# A minibinder interface on a calponin-homology domain

The target was a calponin-homology (CH) domain-containing protein from Protostomia.

Target sequence: MDWWPVLNHFSVGSLLNWIHAKIPDLPINNFTNDWTTGKAVGALVDACAPGLCPDWELWDPKDAVQNASEAMGLADDWLNVRQLIKPEELVNPNVDEQSMMTYLSQYPNSKLKSGAPLRPKTNPNR

Starting minibinder: SVKKKIKKVADENGVELTEKMIEDARRKLKKHSPSVEQAYVQVSLAAYALGGYSVDPFYEEIKEEGYSDDEILLLLFLYFPIMYLKYLNQ

All structures and binding outcomes described here were computed rather than measured.

## The Trp3–Trp4 patch and its surroundings

The first mutant, His32Met with Phe77Met, was a poorer predicted binder than the starting design. Both methionines still touched the target's Trp4, but position 77 lost Trp3, and the binder's Lys28 lost its salt bridge to target Asp2. A flexible chain may cover the tryptophans less well than a ring, though neither mutation was tested alone.

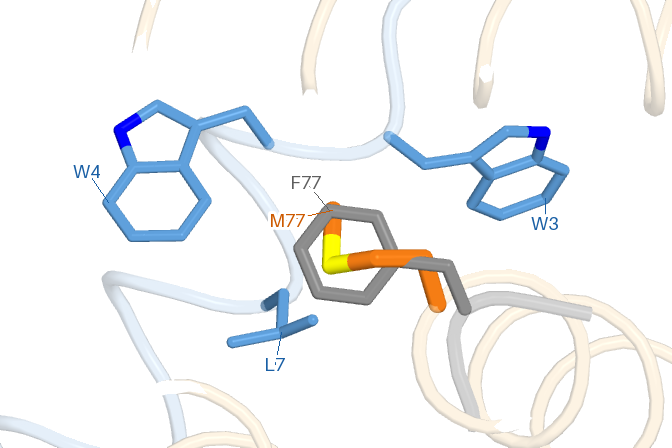
Phe77Met beside target Trp3, Trp4 and Leu7, with the old side chain gray, the new one orange and the target blue. In every panel, a dashed line is a polar contact in that particular model; the discussion ignores those that don't recur across predictions.

Gln38His with Tyr84Gln made predicted binding far weaker, leaving no reliable pose. Gln38 had only grazed the target around Gln98, whereas Tyr84, on helix 5, had lain against target Met1, Trp3 and Val6. Losing that aromatic cover was a plausible cause, but histidine may have contributed.

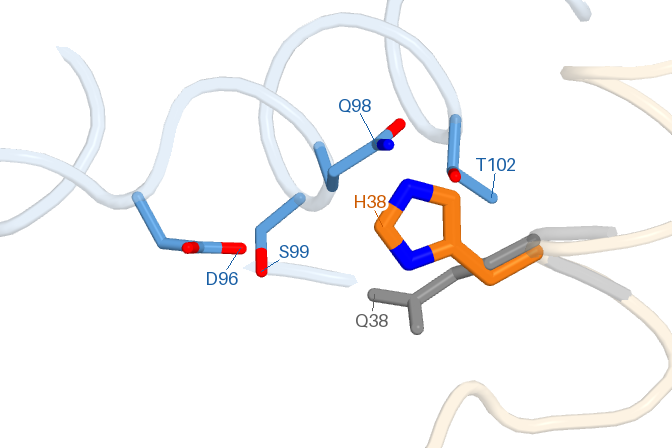
Gln38His laid onto the parent's pose, near target Asp96, Gln98, Ser99 and Thr102.

Leu50Ile outperformed the starting design in silico and became the parent sequence. Both isomers rested against the target's Phe10 from helix 3, so the contacts did not explain the gain. Isoleucine branches nearer the backbone and perhaps fitted the ring better.

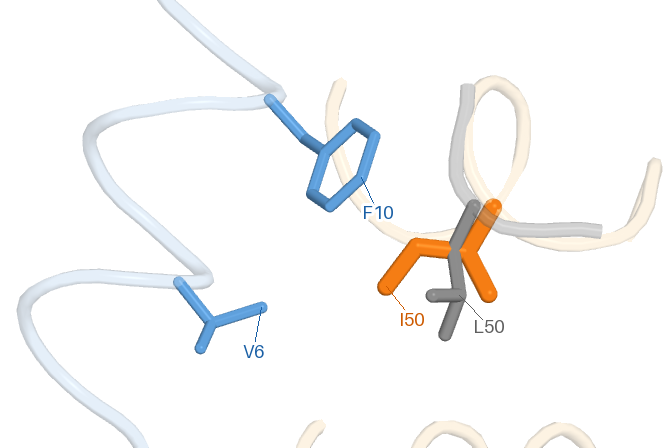
Leu50Ile with target Val6 and Phe10.

The predicted effect of His32Phe was negative. Phenylalanine met the target's Trp4 as histidine had, while the binder's Glu37 lost a salt bridge to target Arg82. A more hydrophobic ring evidently offered no advantage at this spot on helix 2.

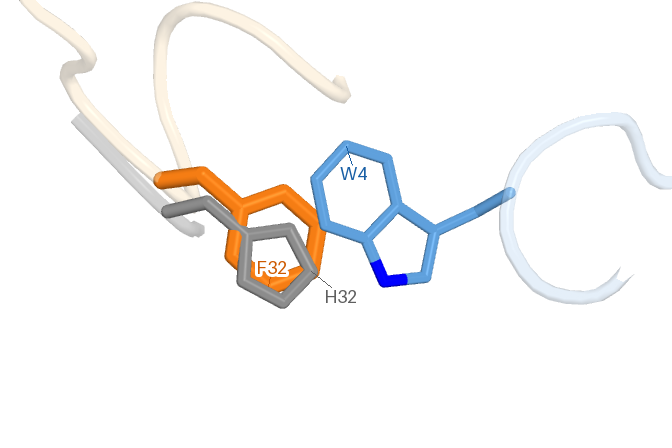
His32Phe beside target Trp4.

## Helix 3 and the neighbouring aromatic contacts

Val41Ser with Gln42Leu underperformed the parent sequence in silico. Ser41 traded valine's packing against target Thr102 and Ser105 for a hydrogen bond to Ser105. Leu42 stayed on target Leu7 but could not keep glutamine's hydrogen bond to Gln98. Either trade could have been costly.

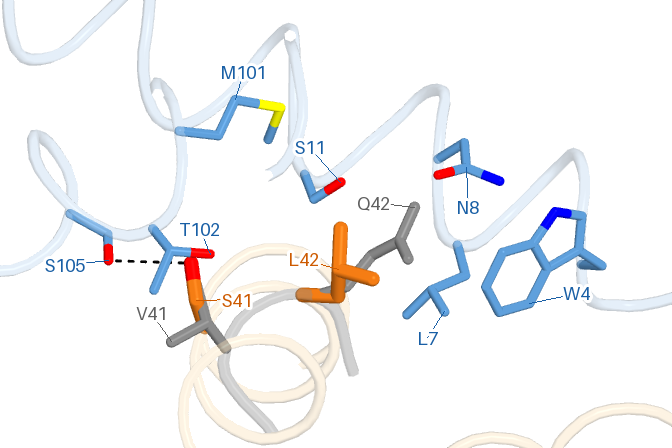
Val41Ser and Gln42Leu among target residues including Leu7, Thr102 and Ser105.

Ala47Leu with Ile50Leu was expected to reduce affinity. Position 47 made no lasting target contact with either side chain, and position 50 stayed on target Phe10, but the binder's Lys28 and Phe77 slipped off target Trp3. The result agreed with the earlier preference for isoleucine, although bulk at 47 may also have mattered.

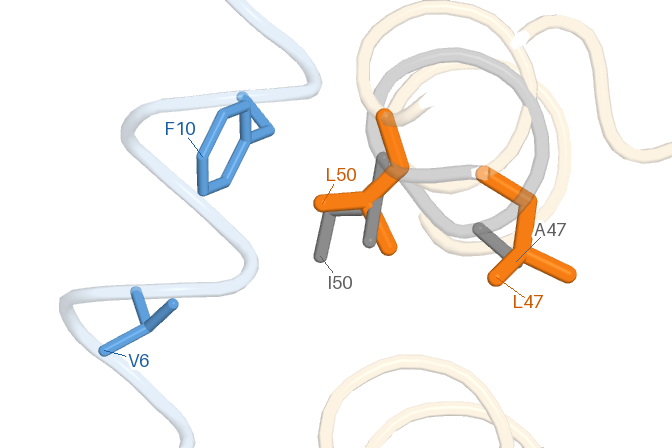
Ala47Leu and Ile50Leu with target Val6 and Phe10.

Predicted binding was much weaker for Gln38Met with Val43Tyr, and no dependable complex emerged. Both original residues had merely brushed the target, Val43 at Leu7. Tyrosine may have been too large for that space, though this was also the second collapse involving a replacement of Gln38.

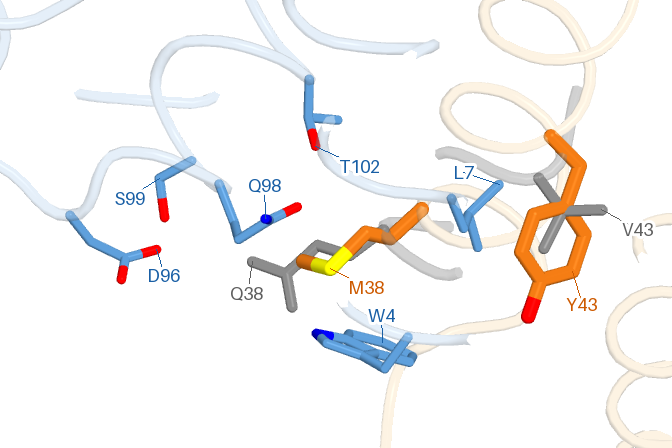
Gln38Met and Val43Tyr near target Trp4, Leu7, Gln98 and Thr102.

Phe77Lys alone gave a far poorer predicted binder, with no trustworthy pose. The phenylalanine had lain against the target's Trp3 and Trp4. Lysine presumably both removed that flat, nonpolar surface and introduced a charge that was costly to bury.

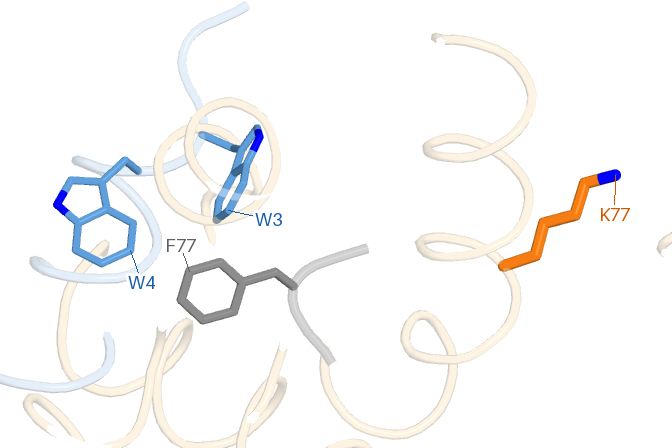
Phe77Lys laid onto the parent's pose, beside target Trp3 and Trp4.

Tyr48Lys with Ile50Val was expected to enhance affinity, and this mutant became the parent sequence. Neither residue at 48 engaged the target consistently, while Val50 kept the contact with target Phe10. Valine shares isoleucine's β-branching, which may suit this site, but the gain could not be assigned to either mutation.

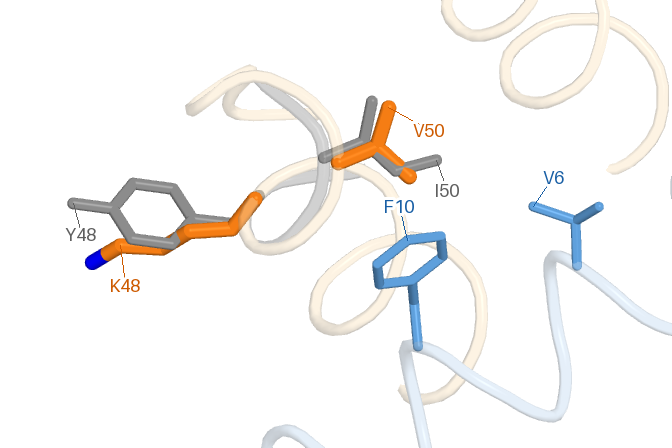
Tyr48Lys and Ile50Val with target Val6 and Phe10.

## Around Asp2, Trp4 and Leu7

Lys28Glu with Ala39Leu gave stronger predicted binding, and both mutations were carried into the parent sequence. Position 28 gave up its salt bridge to target Asp2 and placed a like charge nearby, but the binder's Arg27 took over the pairing. Glu28 hydrogen-bonded to the backbone of target Trp4, while Leu39, unlike alanine, packed against that residue, as did the binder's Pro34. Enclosing Trp4 more fully may have outweighed the repulsion.

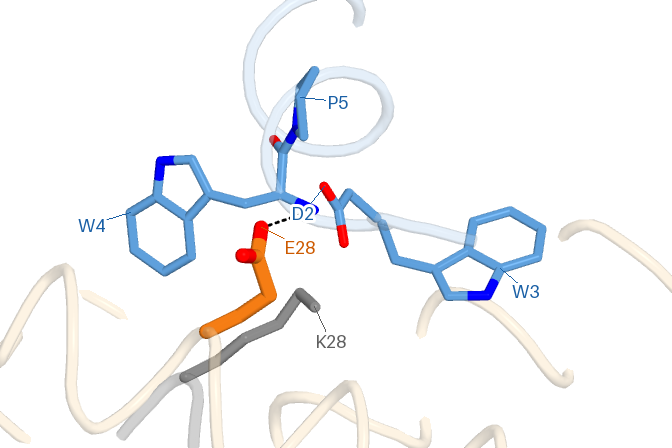
Lys28Glu with target Asp2, Trp3, Trp4 and Pro5.

The Pro34Ala and Leu45Tyr mutant was a poorer predicted binder. Tyr45 kept leucine's contacts with target Ser11 and Leu15, reached Met101 and hydrogen-bonded to the Ser105 backbone. However, Ala34 in the loop scarcely reached target Trp4, and the binder's Val41 and Val43 lost their packing. The added contacts apparently did not compensate.

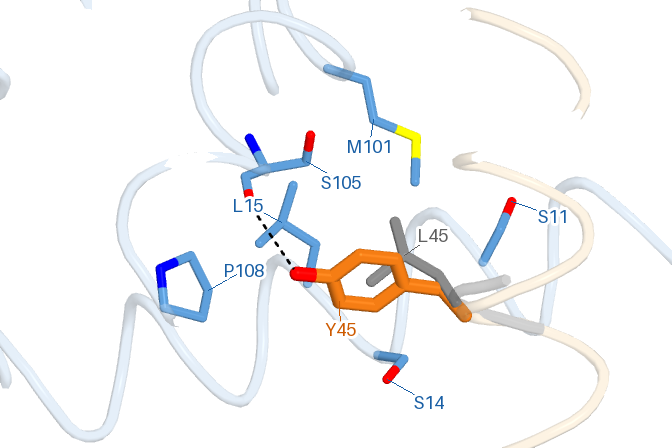
Leu45Tyr near target Ser11, Leu15, Met101 and Ser105.

Phe80Ile with Pro81Phe had a negative predicted effect. Phe80 had spanned the target's Trp3, Val6 and Leu7, whereas isoleucine reached only Leu7. Phe81 kept proline's contact with target Trp3 and added Met1, but moving the ring along helix 5 seemingly failed to replace the lost coverage.

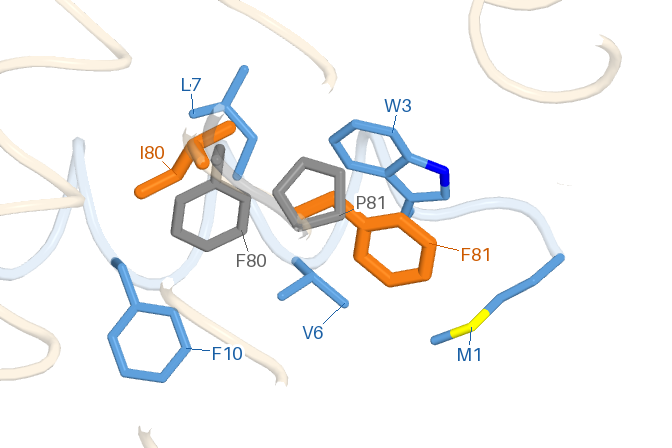
Phe80Ile and Pro81Phe with target Met1, Trp3, Val6, Leu7 and Phe10.

Glu28Ser left predicted binding essentially unchanged and was not kept. Serine replaced the repulsion from target Asp2 with a hydrogen bond, but glutamate's Trp4 contacts disappeared, along with the binder's Arg27 salt bridge and Leu39 packing. These changes may have cancelled out, and glutamate itself appeared dispensable.

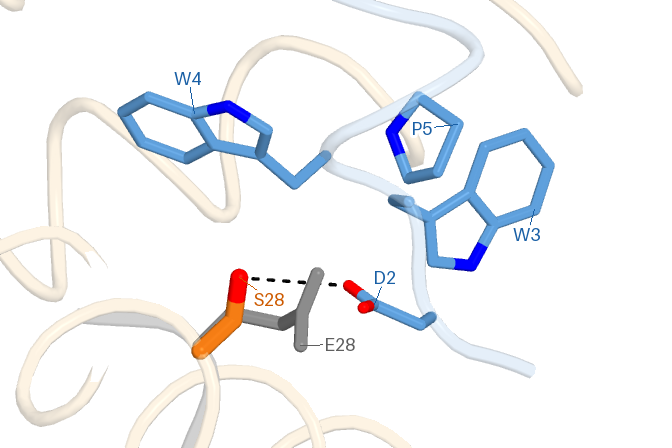
Glu28Ser with target Asp2, Trp3, Trp4 and Pro5.

Gln42Leu, now on its own, performed about as well as the parent sequence in silico, so glutamine stayed. Hydrogen bonds to target Asn8, Ser11 and Gln98 gave way to broader packing that took in Trp4, Gln98 and Met101. This tolerance pointed to Val41Ser as the liability in the earlier pair, although the parent sequence had since changed.

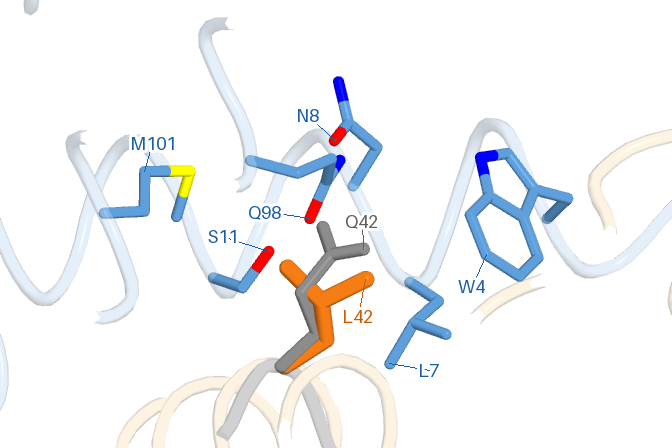
Gln42Leu among target Trp4, Leu7, Asn8, Ser11, Gln98 and Met101.

Tyr84Phe had a roughly neutral predicted effect and was not adopted. The ring remained on target Trp3 and Phe10 and added Val6, while the binder's Val50 lost Phe10. Together with the earlier glutamine mutant, this suggested that the ring mattered more than the hydroxyl.

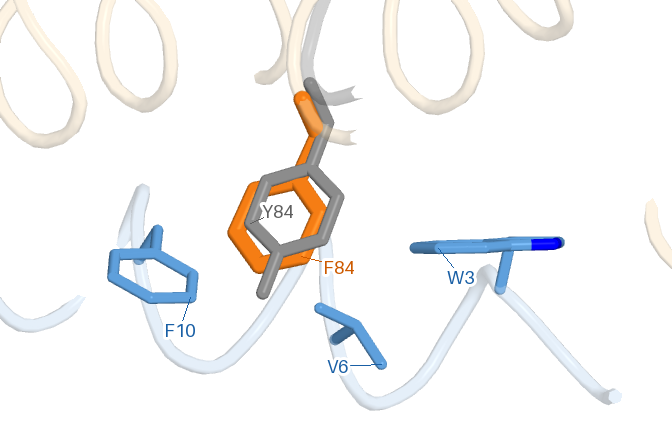
Tyr84Phe against target Trp3, Val6 and Phe10.

Predicted binding was weaker for Glu28Asp with Phe80Met. The shorter Asp28 remained close to target Asp2 but lost the hydrogen bond to the Trp4 backbone, and the binder's Arg27 salt bridge broke. Met80 touched target Leu7 and Phe10 but, like isoleucine before it, let go of Trp3 and Val6. Either loss could explain the decline.

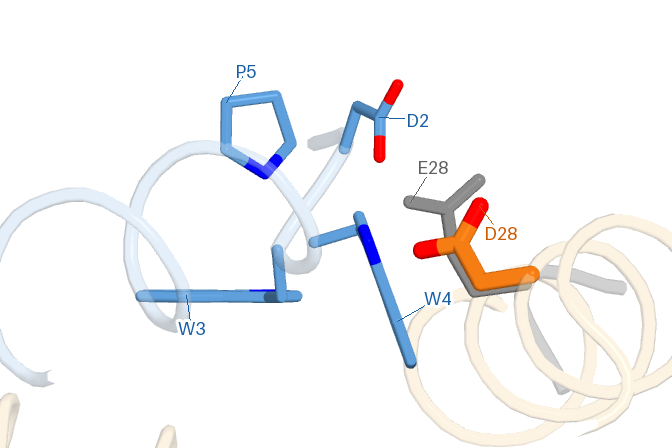
Glu28Asp with target Asp2, Trp3, Trp4 and Pro5.

## The whole interface

The best design carried Lys28Glu, Ala39Leu, Tyr48Lys and Leu50Val. It was a far better predicted binder than the starting design, with a confidently modelled interface.

Final sequence: SVKKKIKKVADENGVELTEKMIEDARRELKKHSPSVEQLYVQVSLAAKAVGGYSVDPFYEEIKEEGYSDDEILLLLFLYFPIMYLKYLNQ

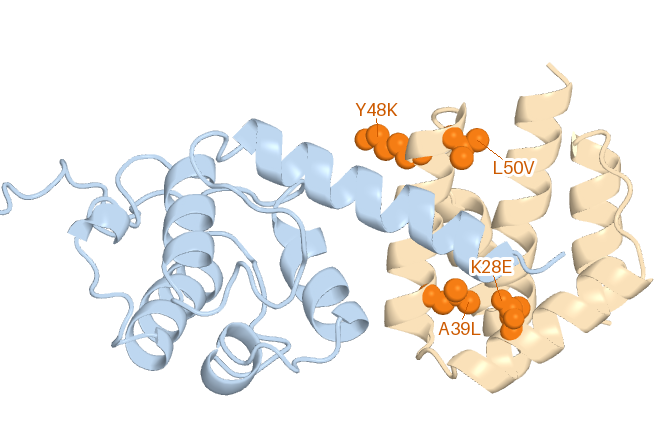
The final complex, with the target pale blue, the binder pale orange and side chains that differ from the start as orange spheres.

The predictions favored broad nonpolar cover of the target's Trp3, Trp4, Val6, Leu7 and Phe10. On the binder, that meant aromatic rings at 77, 80 and 84, with the clearest evidence at 77 and either tyrosine or phenylalanine serving at 84. His32, Pro34 and Leu39 surrounded target Trp4, a β-branched residue suited position 50 beside target Phe10, and Val41 supplied packing against target Thr102.

The polar contacts were more negotiable. Binder position 28 accepted glutamate or serine, with Arg27 pairing with target Asp2 alongside the glutamate, and position 42 accepted glutamine or leucine. The predictions disfavored a positive charge at 77 and phenylalanine at 32. Less certainly, because the mutations came in pairs, they argued against removing the rings at 80 and 84, replacing Gln38, shrinking Pro34 or Val41, and adding bulk at 43, 45 or 47.